Side-chain changes in a minibinder against a PIN-domain protein

The target is a putative nucleic acid-binding protein containing a PIN domain. Its site is mostly helical, with methionines and other nonpolar side chains lying among glutamates, lysines and arginines.

Target sequence: MLVLDSSIYASIIVKDEFYEACKELVRQRSATLDLSFAESANVIWKQIYQLKRIPSEEADMRAEMLVKLIKYSKIYISSDFLPDATAIAVKYGITVYDSLFITLAKTLDLKFATTDEKLRKMLGKRELKKIFF

The starting binder, 75 residues long: MASPKVLLKMDPKDAVDLLEVALFIAGYSEEQDEAAEEIEEGEDLEEVTSEEFFNNPAIIKAFYLKAKKQLEAQQ

In silico complex, binder last:
Amino acid sequence: MLVLDSSIYASIIVKDEFYEACKELVRQRSATLDLSFAESANVIWKQIYQLKRIPSEEADMRAEMLVKLIKYSKIYISSDFLPDATAIAVKYGITVYDSLFITLAKTLDLKFATTDEKLRKMLGKRELKKIFF
Amino acid sequence: MASPKVLLKMDPKDAVDLLEVALFIAGYSEEQDEAAEEIEEGEDLEEVTSEEFFNNPAIIKAFYLKAKKQLEAQQ
Repeated sequence: MLVLDSSIYASIIVKDEFYEACKELVRQRSATLDLSFAESANVIWKQIYQLKRIPSEEADMRAEMLVKLIKYSKIYISSDFLPDATAIAVKYGITVYDSLFITLAKTLDLKFATTDEKLRKMLGKRELKKIFF
Repeated sequence: MASPKVLLKMDPKDAVDLLEVALFIAGYSEEQDEAAEEIEEGEDLEEVTSEEFFNNPAIIKAFYLKAKKQLEAQQ
């Protein structure tokens, strides 16, 4: 069972270079945070307005599929992890958003999967290396 | 609620990709192939509601079959 951040679901719905790998991760038993809904939906918005790669007419259908895709995973409530996540965010100089997923993985004793290569590289040389999938 | 008929109007390659995701979410199995083929041949998919689409894997597969045919026609 893996902890997936919002990047995994976003990659599937907008089909970026991680599409096939992310589909395989979701096929396994997975956990995520309620935060994933809004974060991954914002990627659809960026694809429409900033990158202009997706027609706006597709927004509603992609968002509905995204909701159902995320609900395939076990969903945890971000506020339950916030005190510990804030400490981790301060310790490693990362965002609270990223730290919430890392805290979930640590709490559940699970590996953490993300498409964020900068986050993976930054923490892969430190105490958190072993949580990454 | 989103209307699934947009899947019939979008780029067929993109529609196929999204419909593969929808089939995965729905837990589609080959037992539904015959029903899906009958729906694709016999039903007006533009009239399908979002609720019908997401609650019936055979309907999702019918959309997939139609998108695949559209994609193959471009090749």

All structures and binding effects here, however plausible, are computed rather than measured. Each variant is built on the best design so far, the parent, and compared with it. Mutations are always in the binder.

A2I/S50P is probably a worse binder, by prediction. In the N-terminal loop, I2 lies against target D60 and M61 just as alanine does. In helix 4, proline gives up the serine's hydrogen bond to target E64 and finds no lasting contact in return. Binder P4 and V6 also leave target M61. Either mutation could be responsible.

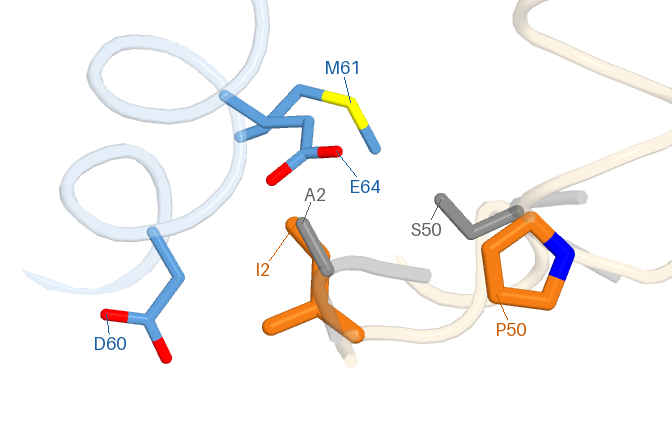
A2I/S50P near target D60, M61 and E64, with old side chains gray, new ones orange and target residues blue. Each close-up shows one of several predicted models, with close polar atoms joined by dashes; the text counts only contacts that most of the models share.

For the I25N variant, the interface is predicted to bind worse. This helix 2 position rests on target K68 and L69. Asparagine keeps both contacts and adds a hydrogen bond to the backbone of target M65, but that probably does not repay stripping water from an amide. Binder D17 and S50 lose hydrogen bonds as well.

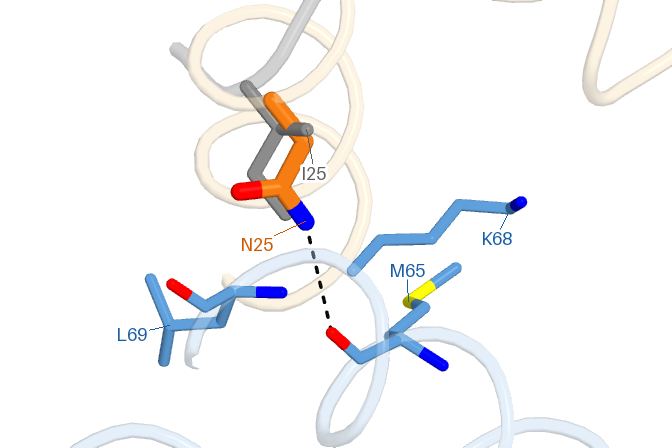
I25N beside target M65, K68 and L69.

In silico, the affinity of F24L/F54W improves over the parent. In helix 2, leucine keeps target R27 and Y72 while letting go of V26. In helix 4, tryptophan stays on target M65 and K68, leaves M61, and hydrogen-bonds to E64, which a phenylalanine ring cannot do. That bond is an attractive explanation, although the two mutations are not separated here. This variant becomes the parent.

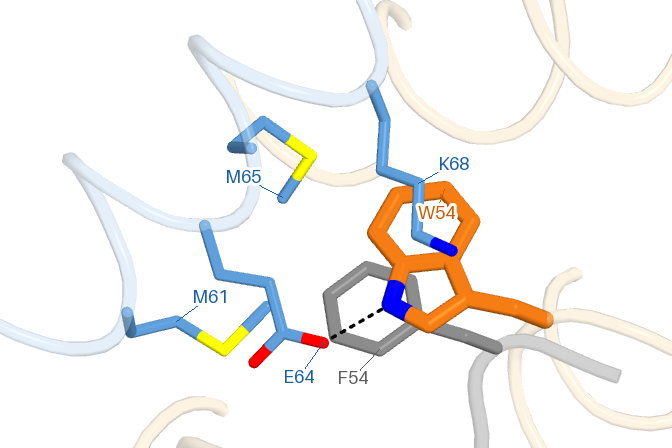
F54W among target M61, E64, M65 and K68.

W54I is expected to be a much worse binder. Isoleucine reaches only target K68, losing both M65 and the hydrogen bond to E64, and binder S50 loses its bond to that glutamate too. A short, branched side chain apparently cannot span the surface that the indole covers.

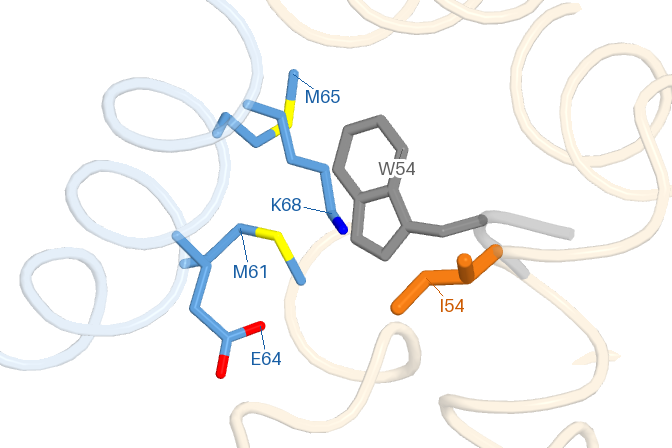
W54I with target M61, E64, M65 and K68.

For A2S/L18V, the modelled interface binds far worse. Serine retains target D60 and a hydrogen bond to E64 but comes off M61. In helix 2, residue 18 trades target R62 for M65, while binder A22 loses that methionine. Valine is shorter than leucine and less comfortable in a helix, which may contribute, but the cost belongs to the pair.

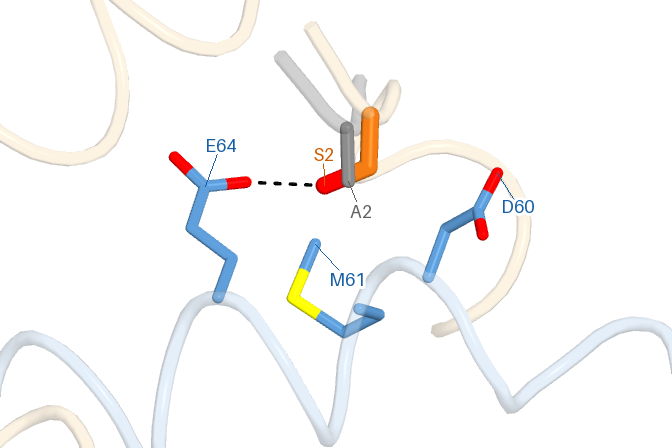
A2S next to target D60, M61 and E64.

The computed affinity of L18Y declines relative to the parent. Tyrosine leaves target R62 to lie on M61 and M65, hydrogen-bonding to the M61 backbone. Meanwhile binder A2 and W54 both lose their hydrogen bonds to target E64, so the ring seems to be accommodated at the expense of other contacts.

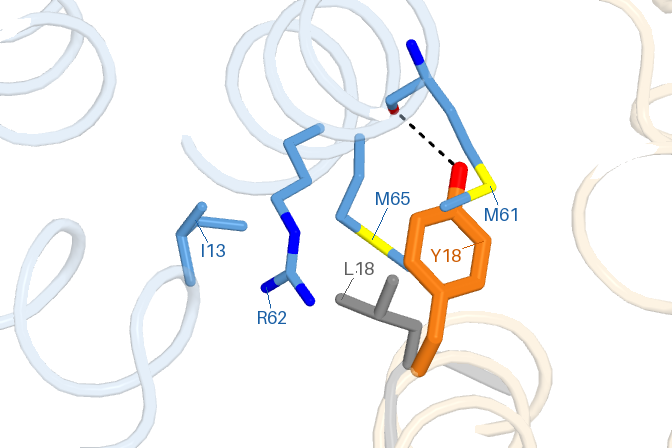
L18Y amid target I13, M61, R62 and M65.

A2K is probably a neutral change, according to the prediction. Alanine sits against target D60, M61 and E64, with a backbone hydrogen bond to E64, whereas lysine only grazes the two acids. Gains elsewhere may compensate: binder M10 and L18 reach target M61, and binder D14 is no longer close to the like charge of target E58. The parent is kept.

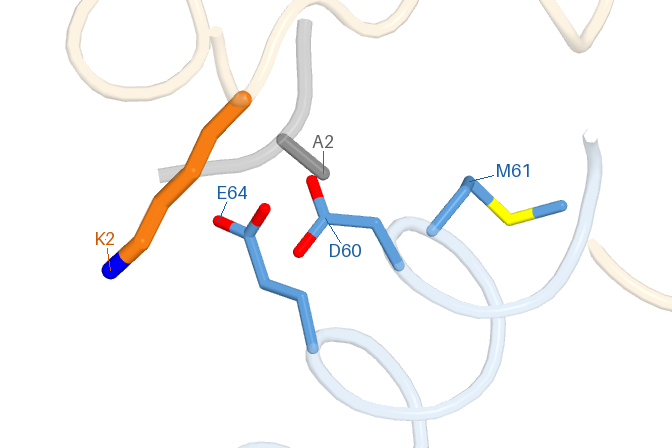
A2K near target D60, M61 and E64.

For L18M/L24W, the interface is predicted to bind no differently. Methionine keeps target R62 and adds M65, and tryptophan adds target V26 and L69 to R27 and Y72. Binder D14 gains a salt bridge to target K15, but binder E20 loses its own to target K23, and binder A2 loses its backbone hydrogen bond. The broader contact brings no net benefit, and neither mutation is retained.

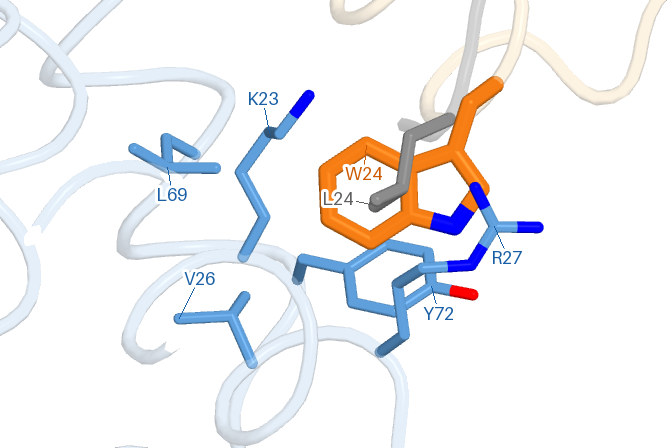
L24W with target K23, V26, R27, L69 and Y72.

In silico, A2I/W54F has lower affinity than the parent. I2 holds only target D60, losing M61 and E64. F54 still lies against target E64, M65 and K68, but its ring has no donor. Each position thus gives up a hydrogen bond to E64, a plausible source of the decline.

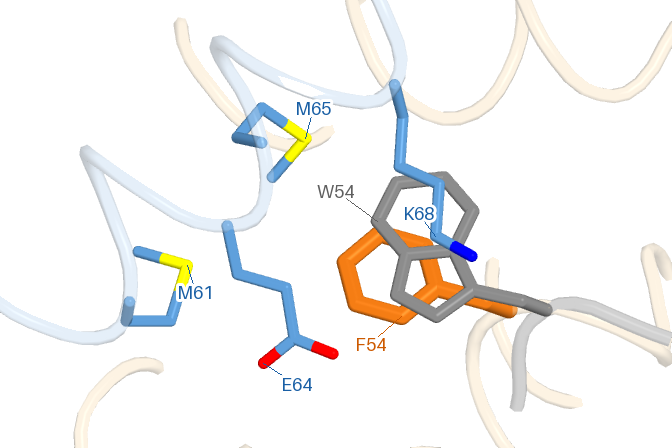
W54F beside target M61, E64, M65 and K68.

A2P/S50L is predicted to be a better binder. Proline stays against target D60, M61 and E64 without the backbone hydrogen bond. Leucine exchanges the serine's bond to target E64 for packing against M61 and E64, and binder V6 picks up target E58. Nonpolar coverage, perhaps with a stiffer loop, appears to outweigh the lost bonds. Both mutations pass into the new parent.

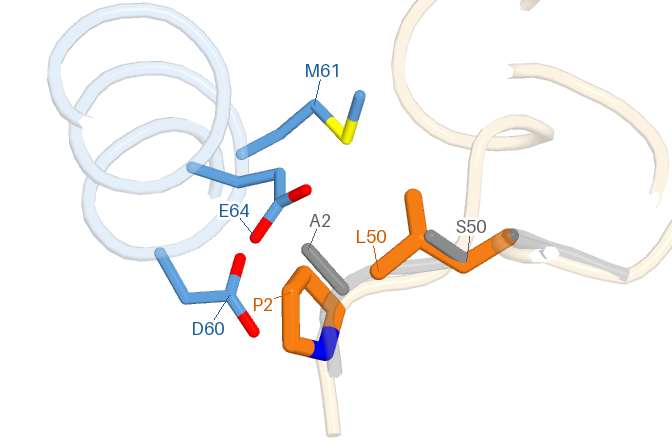
A2P/S50L against target D60, M61 and E64.

For the L24F reversion, the modelled interface binds worse. Leucine in this parent touches only target R27, and phenylalanine adds V26 and Y72, so the contacts do not explain the result. It does isolate a preference for leucine over phenylalanine, though size alone is a doubtful reason, since tryptophan is tolerated alongside L18M.

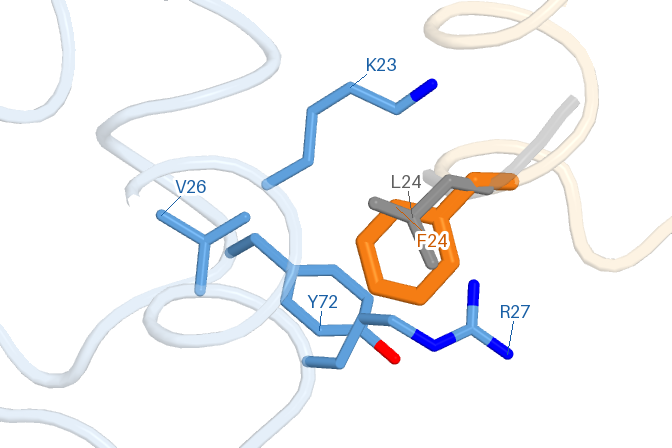
L24F near target K23, V26, R27 and Y72.

The computed affinity of L7V/A22G falls far below the parent's. In helix 1, residue 7 shifts from target M61 to E57, and in helix 2, glycine hardly reaches target M65, where alanine rests. The binder's N-terminal region rearranges: L8 takes over target M61, K9 pairs with target E57, and P2 loses its hold. Both mutations remove carbon and lower helix propensity, so either could do the damage.

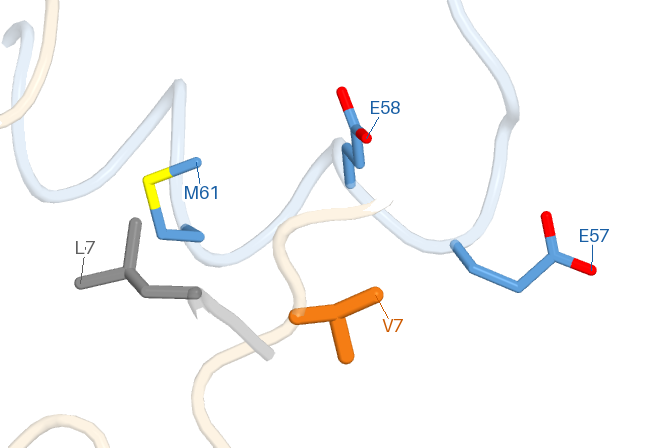
L7V with target E57, E58 and M61.

V6A/W54F is probably a much worse binder, by prediction. V6 in helix 1 leans on target E58 and M61, while alanine merely brushes E57 and E58. Phenylalanine again forfeits the hydrogen bond to target E64, and binder P2 slips off target M61 and E64. This fits a preference for W54, although the smaller residue 6 may matter as much.

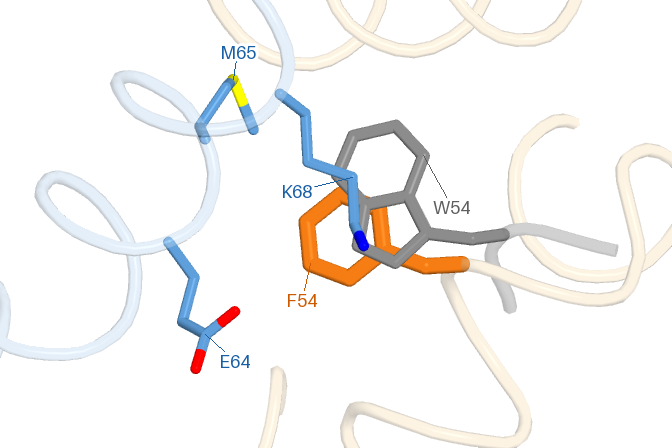
W54F against target E64, M65 and K68.

For A22D, the interface is expected to bind far worse. The binder adopts a different pose, in which residue 22 leaves target M65 to touch and hydrogen-bond to Y72. The likely cause is that a carboxylate is costly to bury against methionine, making the original arrangement unfavorable.

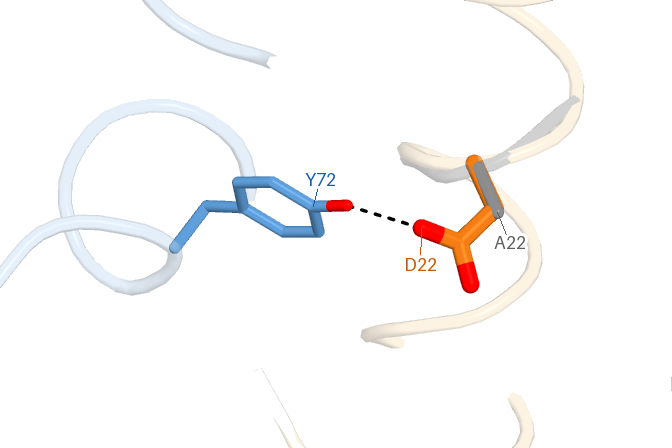
A22D near target Y72, with the old binder superimposed on the new pose.

In silico, A22L improves affinity over the parent. Leucine meets the same target M65 as alanine, presumably with more nonpolar surface. Binder L18 moves from target R62 onto M65, and binder D14 exchanges its proximity to target E58 for a salt bridge with K15, although binder L7 loses target M61. A22L is carried forward.

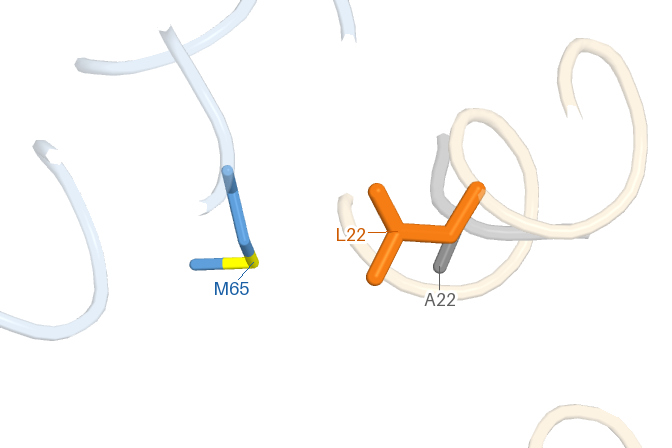
A22L beside target M65.

L24E/L50N is modelled as a much worse binder. Glutamate stays on target R27 and forms a salt bridge with it, while asparagine replaces leucine's packing against target M61 and E64 with a hydrogen bond to E64. These pairings look reasonable, but they compete with water and apparently cannot make up for the two leucines.

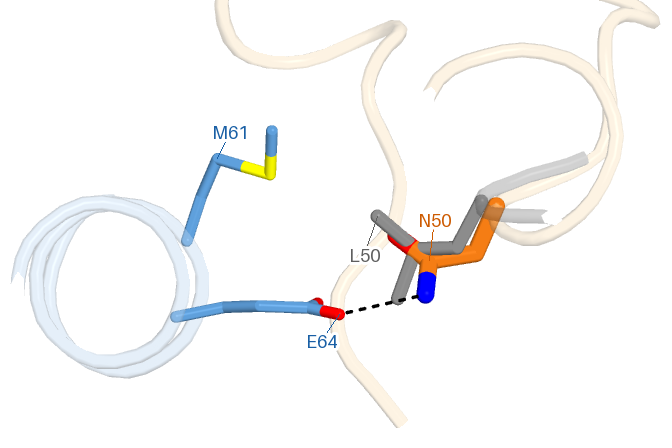
L50N next to target M61 and E64.

For S3D, the predicted interface binds about as well as the parent's. Serine and aspartate both only skim target M61 from the N-terminal loop, and no other contacts change, so the new charge probably stays in solvent. The parent stands.

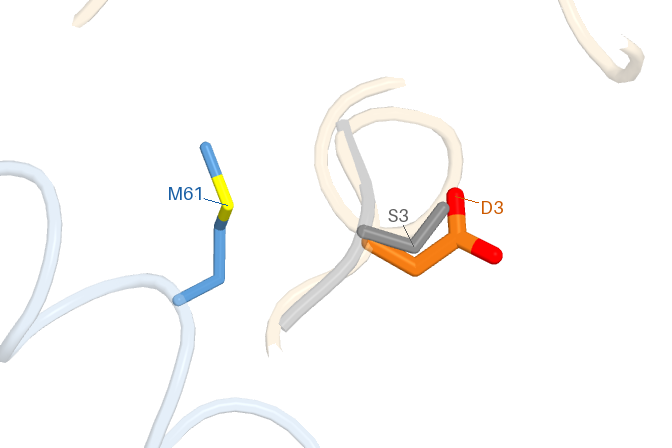
S3D near target M61.

The computed affinity of K13G/F53Y drops steeply. Before and after, residue 13 has only marginal contact with target K15, as does residue 53 with target M61. Binder D14 loses its packing against target K15, which hardly explains so large a change. Glycine may loosen helix 2, or the added hydroxyl may disturb the binder around helix 4.

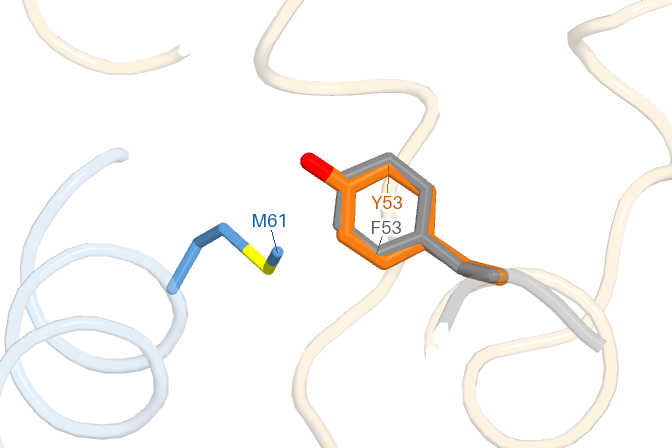
F53Y beside target M61.

The best design overall is A2P/A22L/F24L/S50L/F54W, which has a confidently modelled interface and is predicted to bind far better than the start.

Its sequence: MPSPKVLLKMDPKDAVDLLEVLLLIAGYSEEQDEAAEEIEEGEDLEEVTLEEFWNNPAIIKAFYLKAKKQLEAQQ

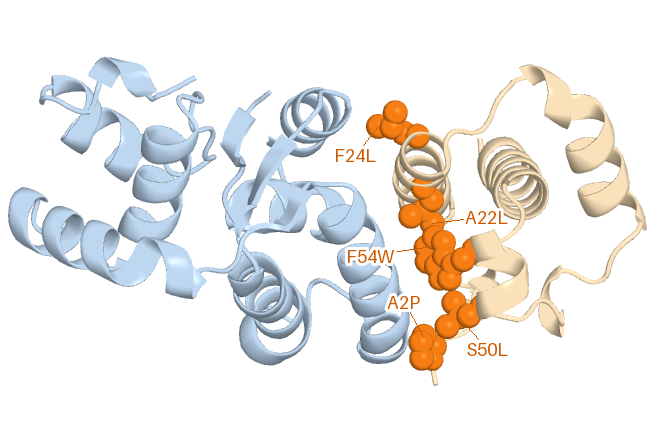
The whole final complex, with the target pale blue, the binder pale orange and side chains that differ from the start as orange spheres.

The predictions favor a binder that surrounds target M61 and M65 with nonpolar side chains: P2, V6 and L50 on the first, and L7, L18, L22 and W54 on the second. The clearest support is for leucine at 22 and for tryptophan at 54, which combines a broad ring with a donor for target E64. Proline at 2 and leucine at 50 are supported only as a pair. Along helix 2, the models prefer leucine to phenylalanine at 24, against target R27, and isoleucine to asparagine at 25, against target K68, L69 and Y72. Binder V21 adds packing, while binder D14 and D17 pair with target K15 and binder E20 with target K23, though none of these positions is tested by mutation.

The predictions argue against aspartate at 22, isoleucine at 54 and tyrosine at 18. With less certainty, because the mutations come in pairs, they also disfavor trimming the nonpolar side chains at 6, 7 and 18, putting glycine in helix 2, and making 24 and 50 polar. On this surface, a new hydrogen bond or salt bridge is generally not expected to pay for the loss of a well-placed nonpolar side chain.